The starting design was a 69-residue minibinder that laid two helices across the strands and neighbouring loops of the Laminin G-like domain of mouse Cadherin EGF LAG seven-pass G-type receptor 2.

Target: ANPQRFLGSSLVAWHGLSLPISQPWHLSLMFRTRQADGVLLQAVTRGRSTITLQLRAGHVVLSVEGTGLQASSLRLEPGRANDGDWHHAQLALGASGGPGHAILSFDYGQQKAEGNLGPRLHGLHLSNITVGGVPGPASGVARGFRGCLQGVRVSETPEGISSLDPSRGESINVEPGC

Starting design: NDEEFSDDLDVKDKMLRDIAKYYVKETKKNKKPGASKQEIEEFLHIQGINLAEVSEDLDEAIEKYKREQ

Computed backbone of the complex, before any changes:
């Protein structure tokens, strides 16, 4: 893996995707940071629903929003993730608990949060994924993450998971060296 | 860029340590390794790793964690 450094004004985006939110569906990444806030990843569907993984006050939070969806969130506790060490965050949706059931895992099971995000997510298609922030005004970056990210992986099928290659994405202000 | 290469190795080692801790804790809690093994296989599957590829390294991490207890 080739980690990339994000400066708060940095973004990597993969556009033009056509990836179903399968059942089961997985999403994971690795990060390190000393900042308390910032978007790690946002996945956006064709219908403009969002799945957002972010840091808020040092805690990893998963949020789901969109038309026809009840706004939902899961928050990992205890401890703060912004301690400067590498951490792993993983979302499993629609696996052991059935449709819409979500398990957000931190550091391979050291902490978990569970809930139901609703079965309507399954079958939606992702069109974009961004890491390190979200698009902001004047072609800038909003809610930017400062730190390092690597190892973004997402389901393509119920059984198949692949890496999102940063070199095939569109990058703004990312640097090597973590 | 020696720091970047070291960080990559540190991430793999941390993964194995975290999974080892999880395995030991769940084995004690459940008194049966089967359920935790399935979840470990899922953790590894998401990383594109078959359990057989890392089984020796994971066994070493498990034994190390047990000694540190």
């Amino acid at each position: 893996a080739n980690p990339q450094r994000f400066l708060g004004s940095s973004l990597v985006a993969w556009h033009g995707l056509s990836l179903p939110i399968s059942q089961p569906w997985h999403l994971s990444l690795m990060f390190r940071t000393r900042q308390a806030d910032g978007v790690l990843l946002q996945a956006v569907t064709r219908g403009r629903s969002t799945i957002t993984l972010q840091l808020r006050a040092g805690h990893v939070v998963l949020s789901v929003e969109g038309t026809g969806l009840q706004a939902s969130s899961l928050r990992l506790e205890p401890g703060r993730a912004n301690d400067g060490d590498w951490h792993h965050a993983q979302l499993a949706l629609g696996a052991s608990g059935g449709p819409g059931h979500a398990i957000l895992s931190f550091d391979y099971g050291q902490q978990k949060a569970e809930g139901n995000l609703g079965p309507r997510l399954h079958g939606l298609h992702l069109s974009n994924i961004t890491v390190g922030g979200v698009p902001g005004p004047a072609s800038g970056v909003a809610r930017g993450f400062r730190g390092c990210l690597q190892g973004v992986r997402v389901s393509e099928t119920p059984e198949g998971i692949s890496s999102l290659d940063p070199s095939r994405g569109e990058s703004i202000n990312v640097e090597p060296g973590c | 860029n020696d720091e970047e290469f070291s960080d990559d190795l540190d991430v793999k080692d941390k993964m194995l340590r975290d999974i080892a801790k999880y395995y030991v804790k769940e084995t004690k809690k459940n008194k049966k390794p089967g359920a935790s093994k399935q979840e470990i296989e899922e953790f590894l599957h998401i990383q594109g790793i078959n359990l057989a590829e890392v089984s020796e390294d994971l066994d070493e991490a498990i034994e190390k964690y047990k000694r540190e207890q």

On the binder's first helix, V11 rested against target M30 and W86, K14 engaged target W86 and D107, and M15, D18, I19 and Y22 lined the target segment from D107 to K112. On the second helix, E39 paired with target K112, F43 touched target Q90, Y108 and G109, and E42, I46 and Q47 faced the strands bearing target H26, H88 and I161.

All structures and outcomes here were computed from models of the interface, not measured. Each design was compared with the reference, the best design so far.

## Design 1: Y22F

Y22F ranked higher than the starting design and became the reference. Tyrosine had rested on target G109 and hydrogen-bonded to target K112. Phenylalanine, lacking the hydroxyl, kept only the packing. The hydrogen bond thus appeared dispensable, although the contacts did not explain why removing it helped.

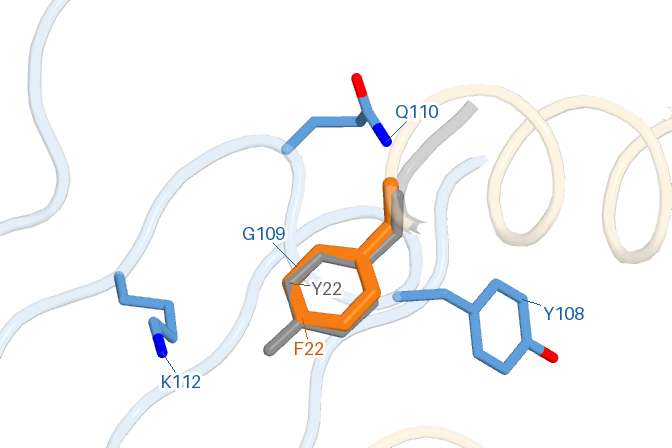
Y22F near target Y108, G109, Q110 and K112, with the old side chain gray, the new one orange and target residues blue. Only one of the repeated predictions is pictured each time, with dashes for its possible hydrogen bonds; the text counts only contacts that most of the models share.

## Design 2: F43Q

With F43Q, predicted binding was much weaker. The phenyl ring had lain against target Q90, Y108 and G109, whereas glutamine only grazed Y108. Binder E42 also lost its hydrogen bond to target H26. New contacts elsewhere, with target C148 and D85, apparently could not replace the broad aromatic surface.

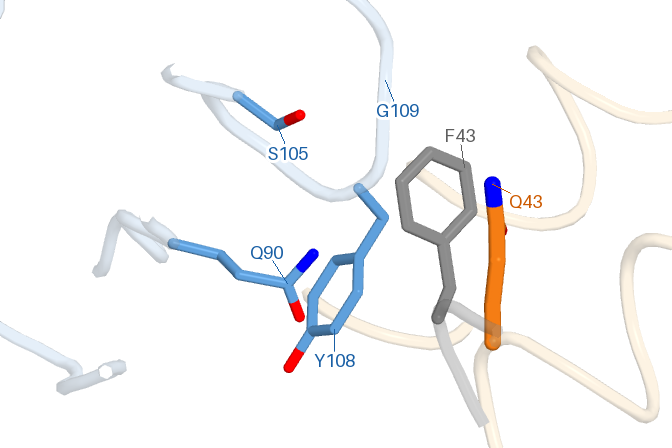
F43Q with target Q90, S105, Y108 and G109.

## Design 3: F22W

F22W was predicted to be highly damaging. Tryptophan gave up firm contact with target G109 and merely skimmed that segment. The salt bridge from binder E39 to target K112 disappeared, as did contacts with target M30 and H26, suggesting that the larger ring unsettled both helices.

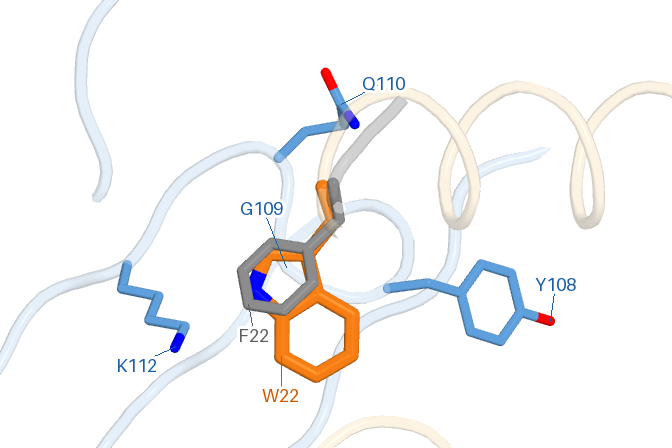
F22W beside target Y108, G109, Q110 and K112.

## Design 4: I46F

Computed binding went down with I46F. Like isoleucine, phenylalanine sat against target H26, Q90 and I161 and retained a backbone hydrogen bond with target R153. These unchanged partners offered no clear explanation, though a rigid ring may have fitted less comfortably against the strands.

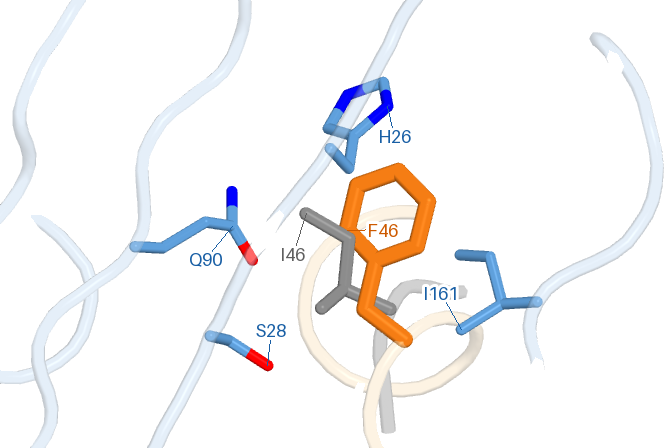
I46F facing target H26, S28, Q90 and I161.

## Design 5: D18E

D18E ranked far lower. Both acids lay near the like charge of target D107, but glutamate lost aspartate's packing against target Y108. Binder K14 also lost its salt bridge to target D107 and its hydrogen bond to the target W86 backbone. One extra methylene seemed enough to disturb this part of the first helix.

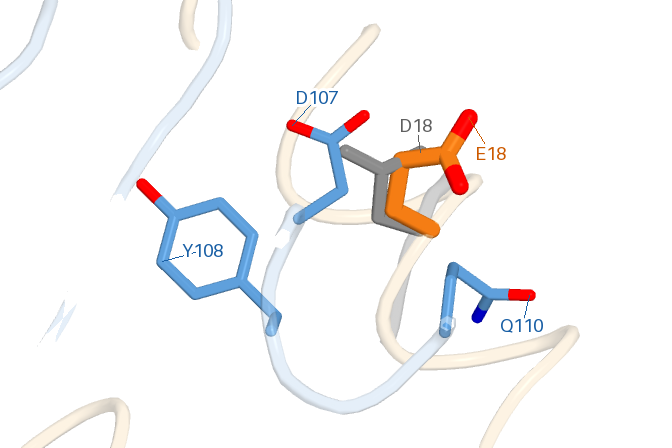
D18E with target D107, Y108 and Q110.

## Design 6: Q47K

Q47K made predicted binding much weaker. Glutamine had hydrogen-bonded to target H88; lysine instead formed a salt bridge with target D85 and a hydrogen bond to the target W86 backbone, and the binder sat differently. The new charge pair probably came at the expense of a better overall fit.

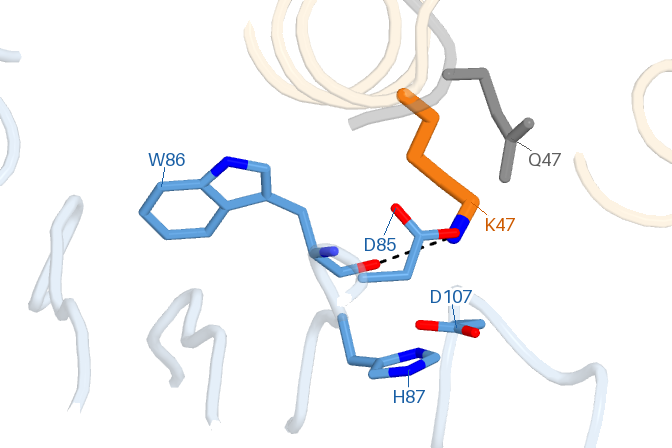
Q47K near target D85, W86, H87 and D107, with the old binder laid onto the new pose.

## Design 7: I46V

Computed binding went up with I46V, and Y22F/I46V became the reference. Valine, one carbon smaller, preserved the contacts with target H26, Q90, I161 and R153. Nearby, binder F43 reached target S105, binder H45 hydrogen-bonded to the target E159 backbone, and binder Q47 added a hydrogen bond to target S28. Trimming the side chain may have let the second helix settle more closely.

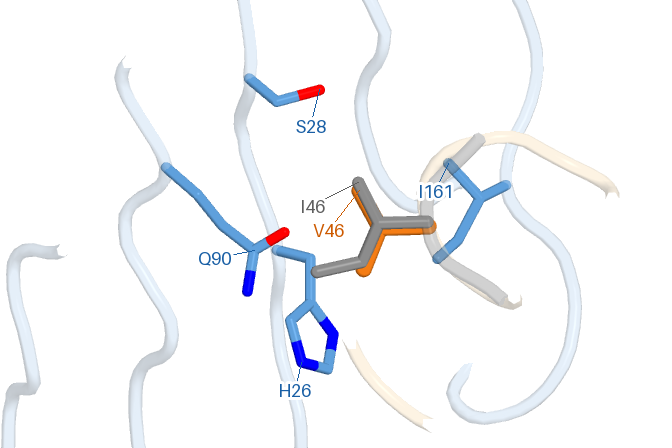
I46V facing target H26, S28, Q90 and I161.

## Design 8: V46H

V46H ranked far below the new reference. Histidine kept valine's contacts with target H26, I161 and R153 but not Q90, and binder H45 lost its bond to target E159. A larger, polar ring presumably suited this site less well than a compact hydrocarbon.

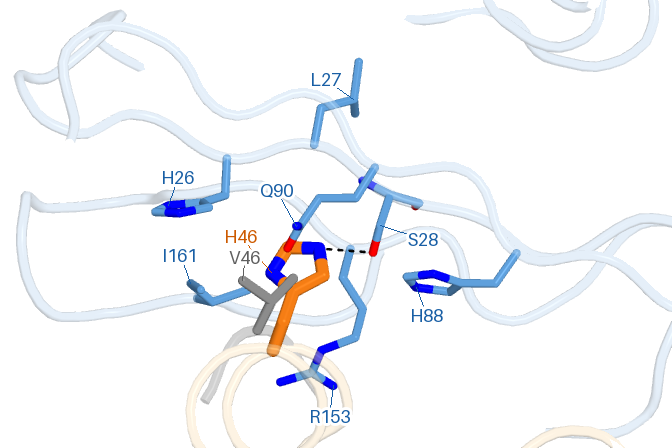
V46H among target residues including H26, Q90, R153 and I161.

## Design 9: E42H

Predicted binding was weaker with E42H. Histidine still touched target H26, but the hydrogen bond moved from there to target Q90. Despite some gains elsewhere, binder F43 lost its packing against target Q90 and S105, and binder K14 its packing against target W86. The new bond may have competed with F43 for the same target glutamine.

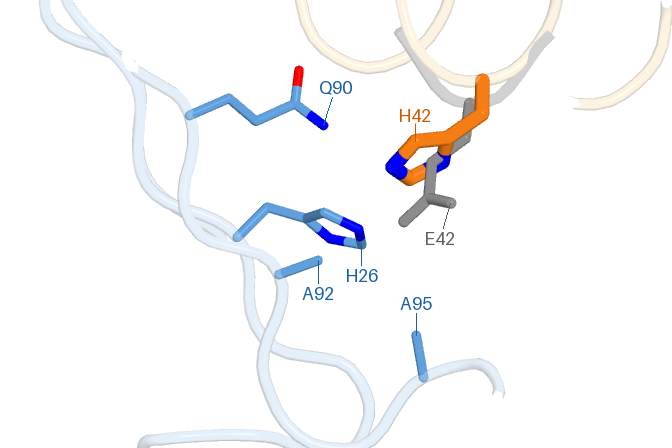
E42H with target H26, Q90, A92 and A95.

## Design 10: V46Y

With V46Y, computed binding went down sharply. Tyrosine gained a hydrogen bond to target H26 but lost valine's contact with target Q90. Meanwhile binder E42 lost its own bond to that histidine, and binder F43 left target Q90 and S105. The bulky ring probably displaced its neighbours.

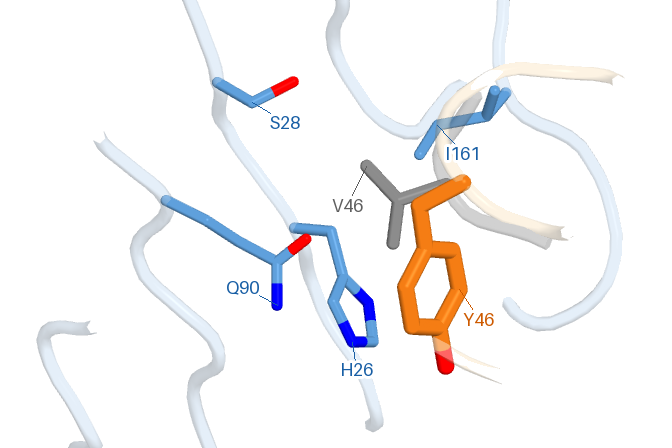
V46Y beside target H26, S28, Q90 and I161.

## Design 11: F43H

F43H ranked lower. Histidine stayed against target Y108 and hydrogen-bonded to target Q90, but no longer covered target S105 or G109. The first helix also lost contacts with target W86 and Q110. Together with F43Q, this suggested that a polar ring could do only part of phenylalanine's job, and a flexible amide still less.

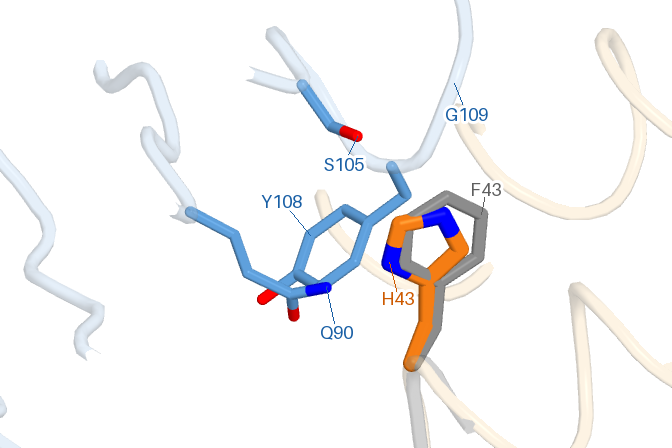
F43H with target Q90, S105, Y108 and G109.

## Design 12: E39P

E39P was predicted to be severely damaging. Glutamate had formed a salt bridge with target K112, whereas proline made no lasting contact. Proline also lacks the backbone amide hydrogen used in helical bonding, so the cost could have reflected the missing charge, a disturbed second helix, or both.

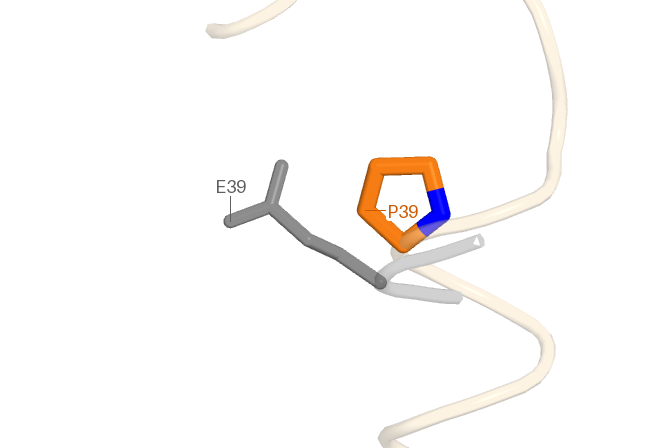
E39P with the old binder laid onto the new pose and no target residue close enough to draw.

## Design 13: V46S

Predicted binding was far weaker with V46S. Serine only brushed target H26 and Q90 and lost valine's contacts with target I161 and R153. Binder E39 and E42 also lost their bonds to target K112 and H26. Small size alone seemed insufficient; the position probably needed nonpolar surface too.

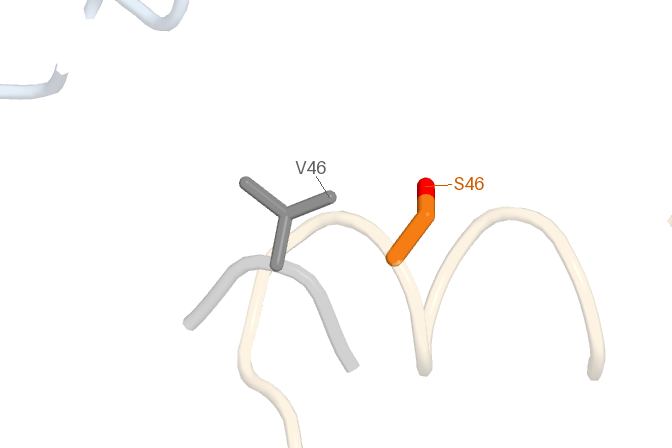
V46S with the old binder superimposed on the new pose and no target residue near enough to show.

## Design 14: K14I

K14I was predicted to be tolerated, ranking about level with the reference, and was not carried forward. Isoleucine still lay against target W86 but lost lysine's hydrogen bond to that backbone and its salt bridge to target D107. Binder V11 also lost contact with target W86. The polar bonds may have contributed little, or nonpolar packing may have compensated.

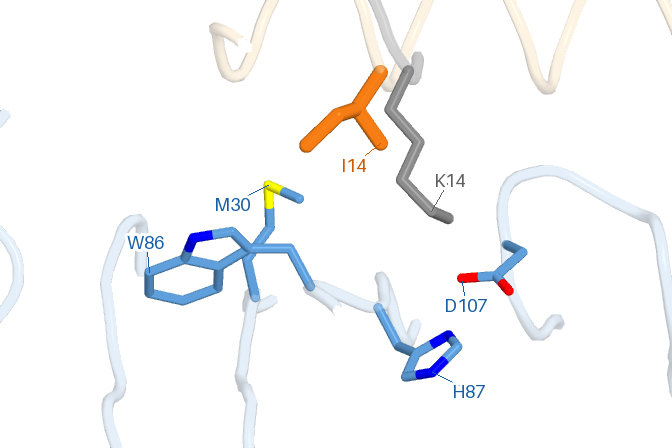
K14I near target M30, W86, H87 and D107.

## Design 15: F22Y

F22Y left computed binding essentially unchanged, and the reference kept phenylalanine. Tyrosine maintained the contact with target G109 and restored the hydrogen bond to target K112. Phenylalanine's earlier advantage was not evident with binder V46 present, so it may have depended on the surrounding sequence.

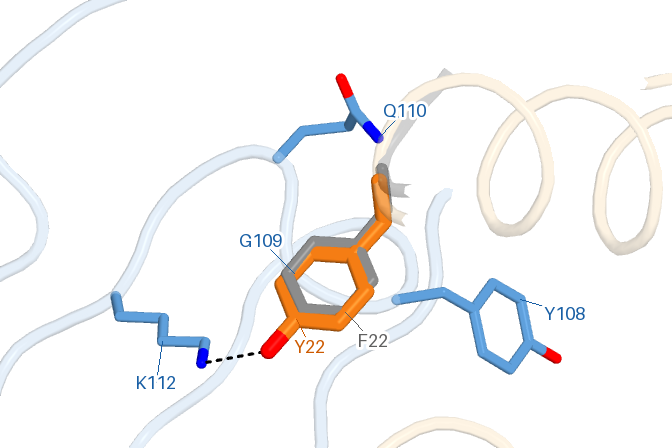
F22Y beside target Y108, G109, Q110 and K112.

## Design 16: S6M

S6M ranked about the same as the reference and was not retained. Serine, in a binder loop, had no stable partner on the target, whereas methionine reached target M30. The cost of ordering a flexible side chain may have offset this extra nonpolar contact.

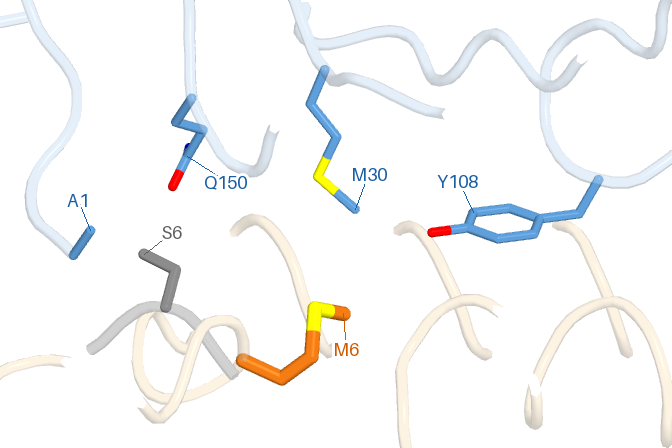
S6M with target A1, M30, Y108 and Q150.

## Design 17: D8G

D8G was predicted to be tolerated, with no clear gain or loss, and the reference stood. Neither aspartate nor glycine at this binder loop position made a persistent target contact, which probably explained the indifference.

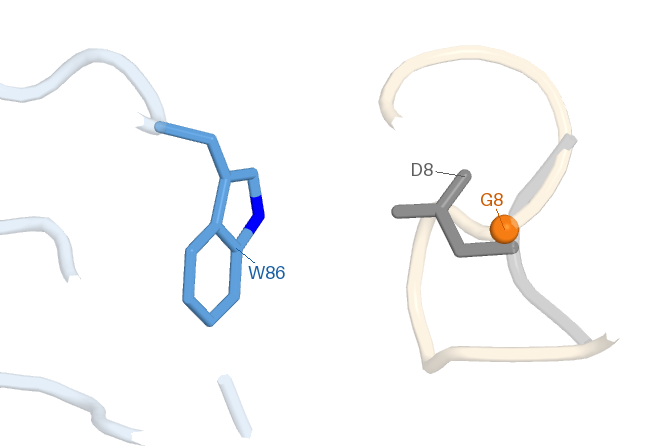
D8G near target W86.

## The resulting binder

The best design overall was Y22F/I46V. It ranked far higher than the starting design, and its interface was predicted with confidence.

Final design: NDEEFSDDLDVKDKMLRDIAKFYVKETKKNKKPGASKQEIEEFLHVQGINLAEVSEDLDEAIEKYKREQ

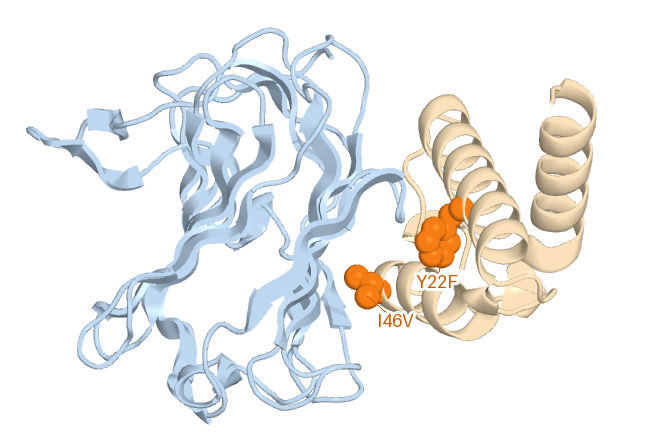
The final complex, with the target pale blue, the binder pale orange and the side chains changed by Y22F/I46V as orange spheres.

Against this target, the predictions favored a closely fitted second helix. Binder position 46 did best with small, nonpolar valine against target H26, Q90 and I161; isoleucine ranked lower, and rings and serine were damaging. Binder position 43 favored phenylalanine over polar replacements, spanning target Q90, S105, Y108 and G109. Around these, the preferred polar partners were binder E39 for target K112, binder E42 for target H26, and neutral binder Q47 for target S28 and H88.

On the first helix, the predictions favored the short aspartate at position 18 and a single aromatic ring at 22, against target G109. Binder positions 6, 8 and 14 each tolerated the one substitution tried, while the nonpolar contacts of binder V11, M15 and I19 went untested. The models argued against tryptophan at 22, glutamate at 18, proline at 39, histidine at 42 and lysine at 47, and more generally against gaining a polar bond at the expense of the existing fit.